A nanobody against PqqD from Hathewaya histolytica

The starting design was a 125-residue nanobody (VHH) that sat with its CDR2 loop against a helical surface of the target and its CDR3 loop reaching a neighbouring strand. The target was coenzyme PQQ synthesis protein D (PqqD) from Hathewaya histolytica. All structures and binding effects described here were computed, and would need to be confirmed by experiment.

Target sequence: MKRGNNIKRNDNFLLYVPHIKHKEWELRKGNIVLFFRHDKVIEKVMAWLFNKPTVTDIKLDKISSQVWLLIDDKKNILEIAEKIRENTKDNLEISSKRLILFLRYLCSKGWIYFTK

Starting design: QVQLVESGGGSVQAGGSLRLSCAASGYTSSLVAMGWFRQAPGKEREGVAALGLFFGSPYYADSVKGRFTVSLDNAKNTVYLQMNSLKPEDTALYYCAARTEFGSDWSDPETYDYWGQGTQVTVSA

Folding the sequences together gives this model.
């Protein structure tokens, strides 16, 4: 999809509410770890043959983990940006831009979704 | 595609400082992290420092904590490695790397998709 620069559209997106879609995760020493199970029959056979784990994980960095924990089905993106701004000492505009980029990345991976 | 170009390497006496730069060009909006790796002759490539590109979260190898600082200049798409209190053991070819996905380990070179050519750092006693 081809997109032009739309600043007004970005402002409206701040009112969207993110929701966790990927349910298998833990908090470990301040980092969120997402788990991905490879437990179909072929995956189990390949894991056995090549001595590979049937569960893989992805670890979010400290601030990304804080954002993940703020996704509570209620806060919109602007409200989350305010909470993150308190921790990073950036102004709200910068915090919102960084947050939008991160949340769009999570959505592109299928780990979260948005509601209006 | 992303291209990474390192600069700032050189020779310095022990206790000295150097600042490495890594300029990223191309499709840089796809990147989630950038890192610095080094390889001394006869040794495996090891992670030195990394930086999450969304929020600027830094990571360091224990051997460089307190001496090295990784930072980002958003305006120039450039990541820096400030190396202070250099030791002969820091002598290596230093590589910039970037990745498009989070991984389980910031220091695992197999999780990085793009690599620079390397810049030599030599620290004499």
């Amino acid at each position: 999809m081809k997109r032009g620069n739309n600043i007004k559209r970005n402002d409206n997106f701040l009112l969207y509410v993110p929701h966790i879609k990927h349910k298998e995760w833990e908090l470990r020493k301040g980092n969120i770890v997402l788990f991905f199970r490879h437990d179909k029959v072929i995956e189990k056979v390949m894991a056995w043959l090549f001595n590979k784990p049937t569960v893989t994980d992805i670890k979010l960095d400290k601030i990304s983990s804080q954002v993940w924990l703020l996704i509570d089905d209620k806060k919109n993106i602007l409200e989350i940006a305010e909470k993150i701004r308190e921790n990073t000492k950036d102004n709200l505009e910068i915090s919102s831009k960084r947050l939008i980029l991160f949340l769009r990345y999570l959505c592109s991976k299928g780990w979260i979704y948005f509601t209006k | 595609q992303v291209q990474l170009v390192e600069s700032g390497g050189g020779s310095v006496q022990a206790g000295g400082s150097l600042r490495l730069s890594c300029a990223a060009s191309g499709y840089t909006s796809s990147l989630v992290a950038m890192g610095w790796f080094r390889q001394a002759p006869g040794k495996e490539r090891e992670g030195v420092a990394a930086l999450g590109l969304f929020f600027g979260s830094p990571y360091y190898a224990d051997s460089v904590k307190g001496r090295f600082t990784v930072s980002l200049d958003n305006a120039k798409n450039t990541v820096y490695l400030q190396m202070n209190s250099l030791k002969p053991e820091d002598t290596a070819l230093y590589y910039c790397a970037a990745r498009t996905e989070f991984g389980s380990d910031w220091s695992d070179p197999e999780t990085y998709d793009y690599w620079g050519q390397g810049t030599q750092v030599t620290v004499s006693a």

Residues are numbered sequentially along each chain, not by an antibody scheme. In the binder's CDR2, F54 lay against target L101, F102 and Y105, while F55 nestled among target I63, S64, V67, R98, L99 and F102. Binder S57 and Y59 both touched target D61, with the serine also forming a hydrogen bond. From CDR1, V32 rested on target Y105.

In CDR3, E101 formed a salt bridge with target K109. The binder's own F102 contacted target I58, L60, F102 and Y105, and its backbone hydrogen-bonded to that tyrosine. Binder G103 shared a main-chain hydrogen bond with target K59, and binder S104 lay against target D57. Each trial made one mutation in the template, meaning the best design so far.

Trial 1. In the prediction, F54L seemed to hurt binding severely. The phenylalanine had lain against target L101, F102 and Y105, whereas the leucine variant could not be placed reliably on the target. Leucine is hydrophobic but smaller and not flat, which suggested that greasiness alone was insufficient beside these two aromatic rings. The starting design remained the template.

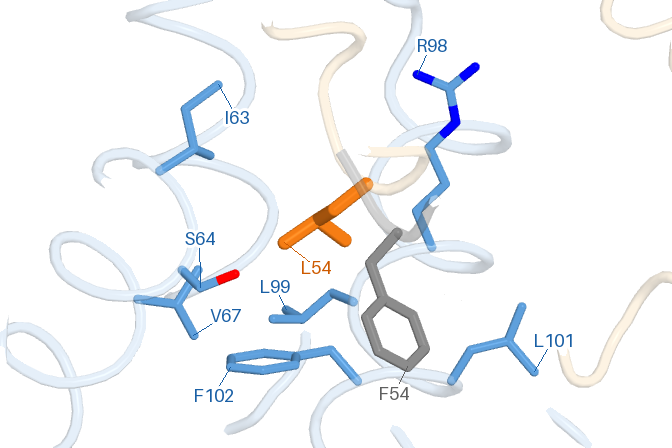
Close-up of F54L, with the old side chain gray, the new one orange and target residues, including L101 and F102, blue. The close-ups each come from a single predicted structure, whose polar contacts are dashed; the text counts only contacts that most of the models share.

Trial 2. G56E probably improved binding, according to the calculation. Glycine at this CDR2 position had made no lasting contact, but glutamate lay against target R98 and formed a salt bridge with it. The gain plausibly came from pairing with a positive charge at the edge of the site occupied by binder F55. This variant became the template.

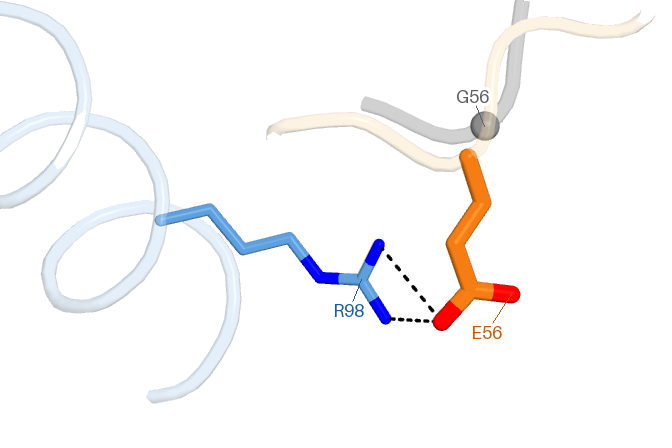
Close-up of G56E with target R98.

Trial 3. The computed result for T100I was essentially unaltered binding. Threonine at this CDR3 position only grazed target Y105, and isoleucine did the same. A more hydrophobic side chain apparently had little target surface to cover here, and the template kept T100.

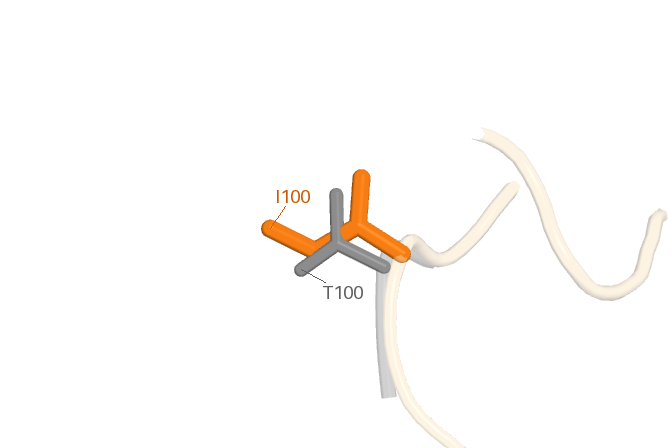
Close-up of T100I, with no target residue near enough to draw.

Trial 4. As modelled, E101W seemed to hurt binding. The salt bridge to target K109 disappeared, and the tryptophan merely brushed target Y105 and K109. The adjacent binder F102 also lost its contact with target I58. A charge pair had apparently been traded for a large ring with nowhere to settle, and the mutation was dropped.

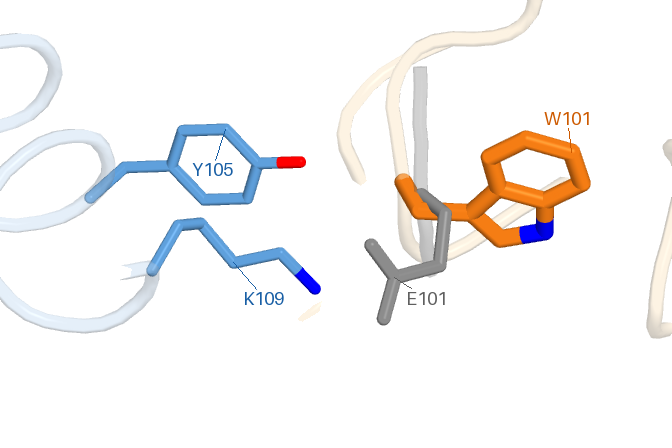
Close-up of E101W with target Y105 and K109.

Trial 5. Binder F102H was predicted to impair binding. Of the phenylalanine's partners, target I58, L60, F102 and Y105, histidine kept only Y105, to which its backbone also hydrogen-bonded. Binder S104 gained a hydrogen bond to the backbone of target D57, while binder G103 lost its bond to target K59. The more polar ring probably suited this hydrophobic patch less well. The template was unchanged.

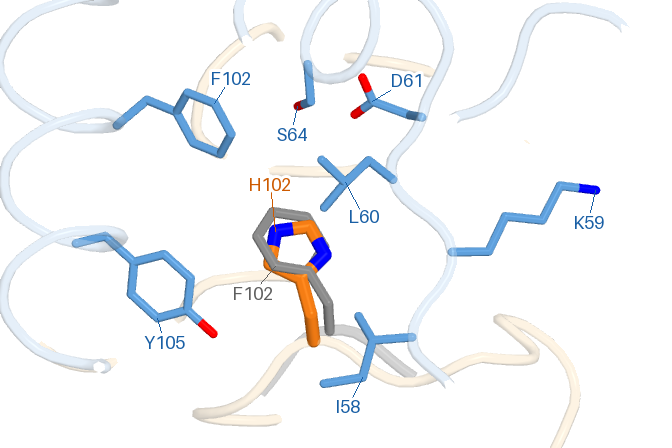
Close-up of binder F102H with target residues including I58, L60, F102 and Y105.

Trial 6. Weaker binding was computed for binder F102N. Where the phenylalanine had packed, the small polar amide made only glancing contact with target I58, K59, L60 and Y105. A new hydrogen bond from the backbone of binder S29 to target R3 apparently did not repay the lost nonpolar contact. The mutation was not kept.

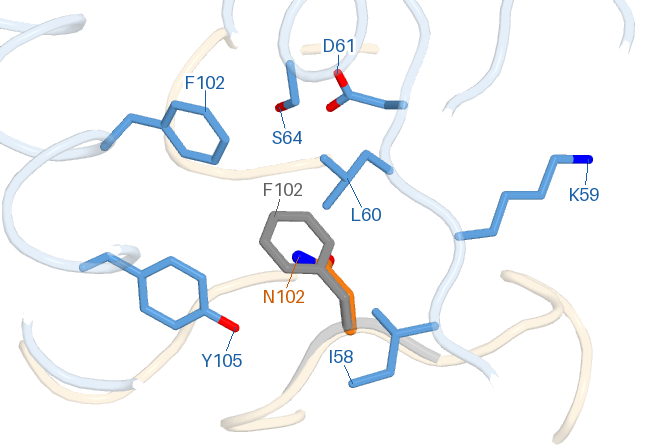
Close-up of binder F102N with target residues including I58, K59, L60 and Y105.

Trial 7. F54H seemed to hurt predicted binding greatly. Histidine touched the same target residues as phenylalanine, L101, F102 and Y105, so the contacts alone did not explain the loss. One possibility was the cost of burying polar ring nitrogens against a largely nonpolar surface. The template retained F54.

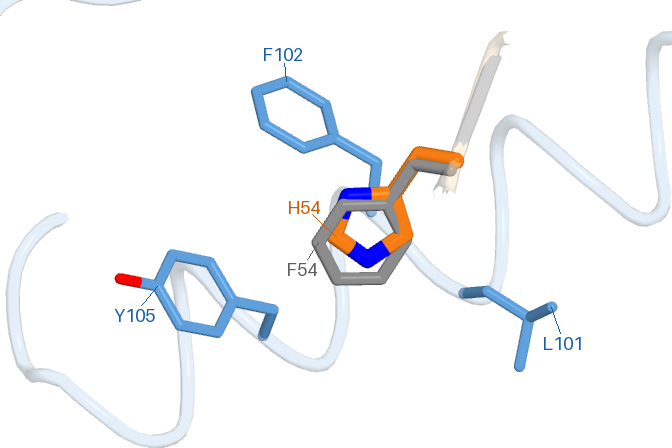
Close-up of F54H with target L101, F102 and Y105.

Trial 8. F55V probably impaired binding severely, by the computed estimate. Phenylalanine had reached from target I63, S64 and V67 across to R98, L99 and F102, but with valine no dependable binding arrangement emerged. The short, branched side chain was presumably unable to fill the space between these helical segments. The mutation was discarded.

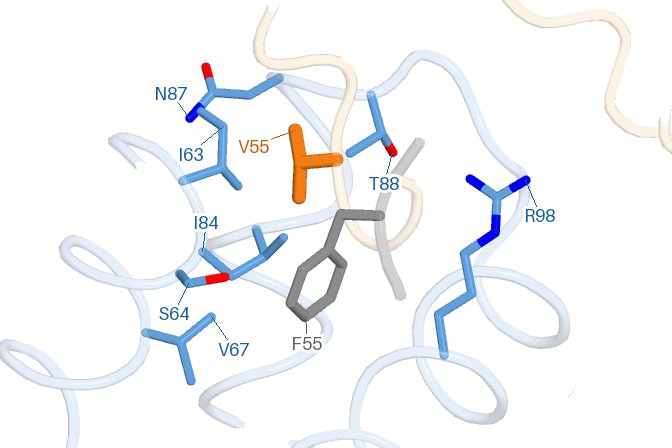
Close-up of F55V with target residues including I63, S64, V67 and R98.

Trial 9. The calculation for V32Y gave much weaker binding. Valine had rested on target Y105, whereas the larger tyrosine only skimmed target D61, S64 and Y105. In CDR3, the backbone of F102 gained a hydrogen bond to target Y105, and G103 lost its bond to target K59. The extra bulk may have disturbed the fit of the neighbouring loops, and V32 stayed in the template.

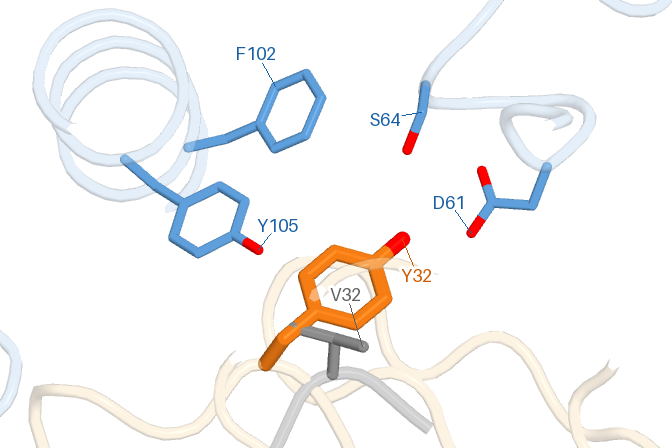
Close-up of V32Y with target D61, S64, F102 and Y105.

Trial 10. In the model, F54W seemed to hurt binding badly. Tryptophan still met target F102 and Y105 but no longer touched L101. Binder F55 lost contact with target R98 and binder G103 lost its bond to target K59, although the backbone of binder F102 gained one to target Y105. Together with the leucine and histidine results, this suggested that the site was sensitive to size and shape as well as polarity. F54 was retained.

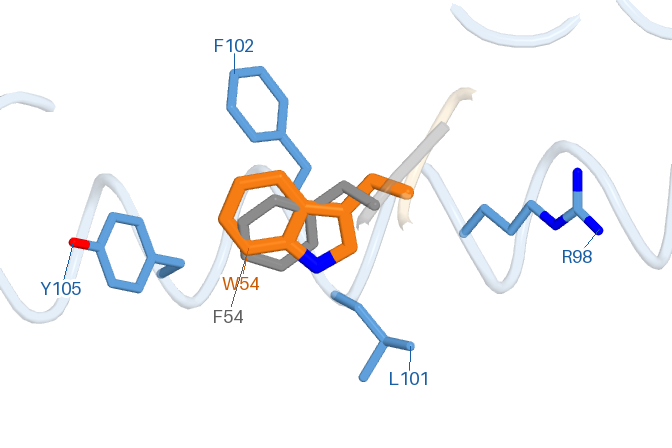
Close-up of F54W with target R98, L101, F102 and Y105.

Trial 11. F55N was predicted to impair binding greatly. The variant had no trustworthy position on the target, so its contacts could not be assigned. A small amide would be a poor substitute for a phenyl ring among the nonpolar side chains of target I63, V67, L99 and F102. The template stayed as it was.

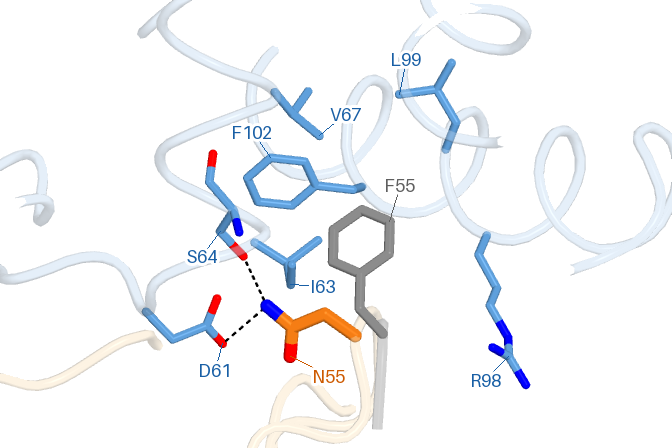
Close-up of F55N with target residues including I63, V67, L99 and F102.

Trial 12. Far weaker binding was computed for F55R. The phenylalanine's well-defined seat among the target helices gave way to an uncertain placement of the binder. Arginine has ample length, but it would bring a positive charge into a mostly hydrophobic site beside target R98, a likely reason for the loss. The mutation was rejected.

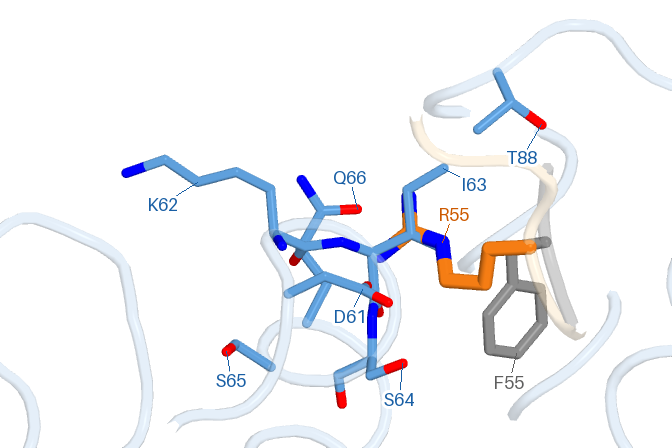
Close-up of F55R, laid onto the earlier design's pose, with target residues including D61, I63 and S64.

Trial 13. F55Q seemed to hurt modelled binding severely. Glutamine is uncharged and longer than asparagine, yet it too yielded no reliable complex. With valine, asparagine, arginine and glutamine all faring badly, the site around target I63, V67 and F102 appeared to need both the bulk and the nonpolar surface of the ring. The template kept F55.

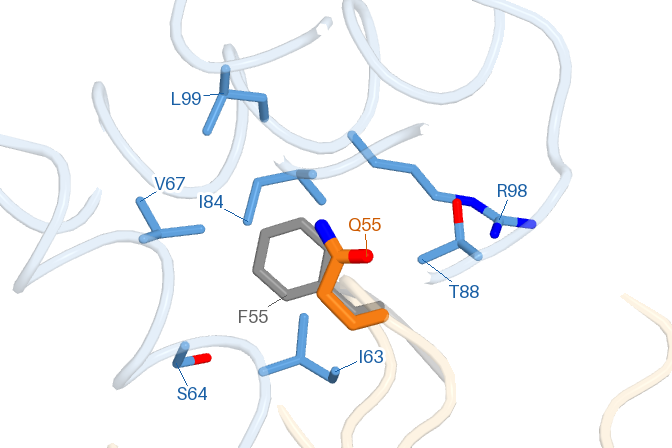
Close-up of F55Q with target residues including I63, V67, R98 and L99.

Trial 14. Binder F102I probably improved binding, as judged by the prediction. Isoleucine kept the contacts with target I58 and Y105, gave up those with target L60 and F102, and hydrogen-bonded to Y105 through its backbone. Binder G103 lost its bond to target K59. The same two hydrogen-bond changes had accompanied histidine, so they did not by themselves explain the gain. A compact hydrophobic side chain may simply have fitted more comfortably. This variant, which also carried G56E, became the template.

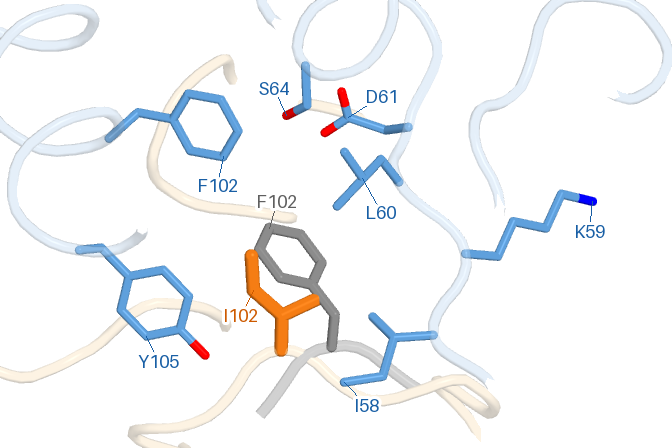
Close-up of binder F102I with target residues including I58, L60, F102 and Y105.

Trial 15. For E110D, computed binding was about the same. Neither glutamate nor the shorter aspartate made a persistent target contact from this part of CDR3, which probably explained the indifference. The mutation was not carried forward.

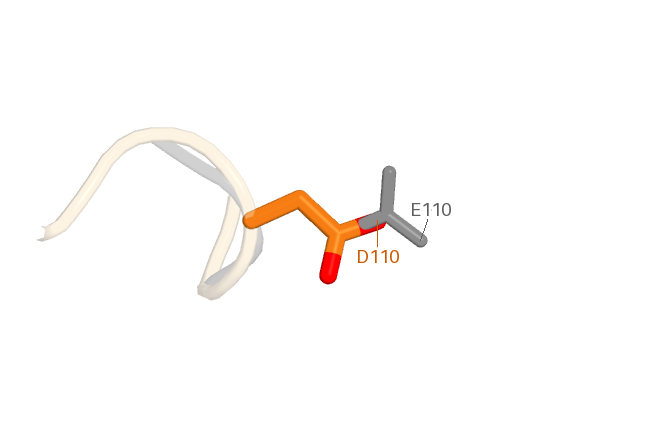
Close-up of E110D, with no target residue near enough to draw.

Trial 16. I102Q seemed to hurt binding in the prediction. Glutamine preserved both the packing and the backbone hydrogen bond with target Y105 but lost the contact with target I58, while binder Y59 came to rest on target D61. As with histidine and asparagine, a polar residue here failed to pack against I58, suggesting that this nonpolar contact mattered. The template retained I102.

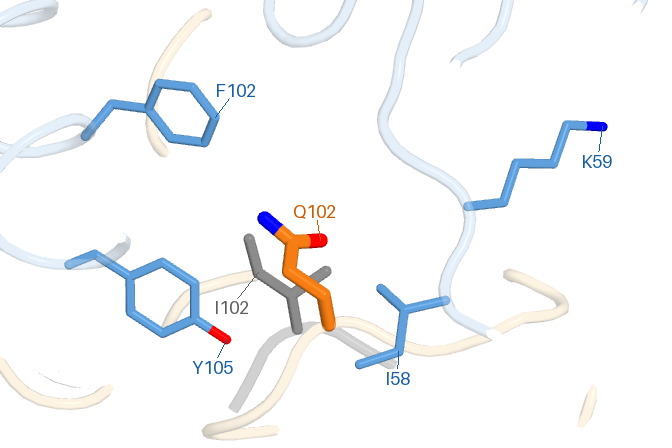
Close-up of I102Q with target I58, K59, F102 and Y105.

Trial 17. S29D probably made no appreciable difference to predicted binding. Neither serine nor aspartate at this CDR1 position held a stable contact with the target, so the added negative charge apparently found no partner. The template was unchanged.

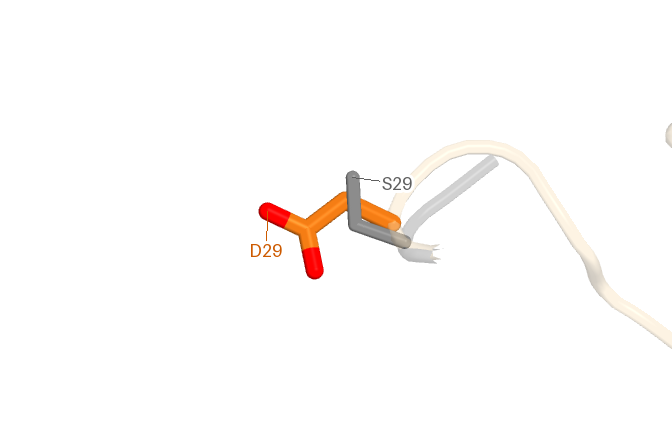
Close-up of S29D, with no target residue near enough to draw.

The best design overall carried G56E and F102I. It was predicted to bind far better than the starting design, and its interface was modelled with confidence.

Final design: QVQLVESGGGSVQAGGSLRLSCAASGYTSSLVAMGWFRQAPGKEREGVAALGLFFESPYYADSVKGRFTVSLDNAKNTVYLQMNSLKPEDTALYYCAARTEIGSDWSDPETYDYWGQGTQVTVSA

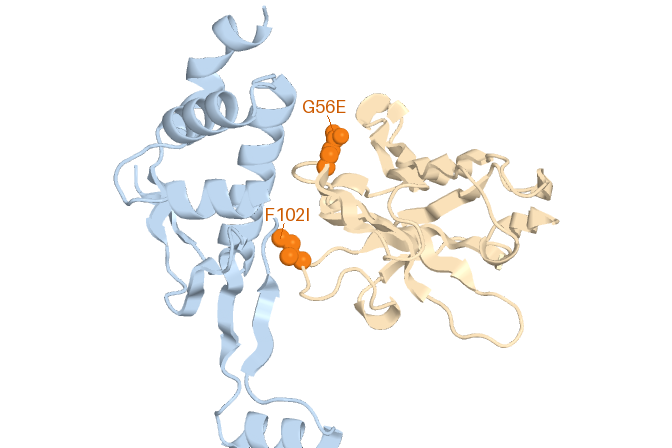
The whole final complex, with the target pale blue, the binder pale orange and the side chains changed by G56E and F102I shown as orange spheres.

Against this target, the predictions favored a hydrophobic core built on two CDR2 phenylalanines. Binder F54 covered target L101, F102 and Y105, and binder F55 sat among target I63, S64, V67, R98 and F102. Every replacement tried at either position brought a large predicted loss. Beside them, compact nonpolar side chains were preferred: valine at binder position 32 against target Y105, and isoleucine at binder position 102 against target I58 and Y105.

Around that core, the predictions favored acidic residues within reach of the target's basic ones, with binder E56 facing target R98 and binder E101 paired with target K109. The E56 salt bridge appeared when that mutation was introduced but was not among the final design's contacts, so its role was less certain. In the final complex, E101 also hydrogen-bonded to target Y105, and binder S57, which was never varied, kept its hydrogen bond to target D61.

The changes to avoid, on these predictions, were polar side chains at binder positions 54, 55 and 102, smaller aliphatic ones at 54 and 55, and oversized rings at 32, 54 and 101. The mutations tried at positions 29, 100 and 110, which had little or no contact with the target, left predicted binding about where it was.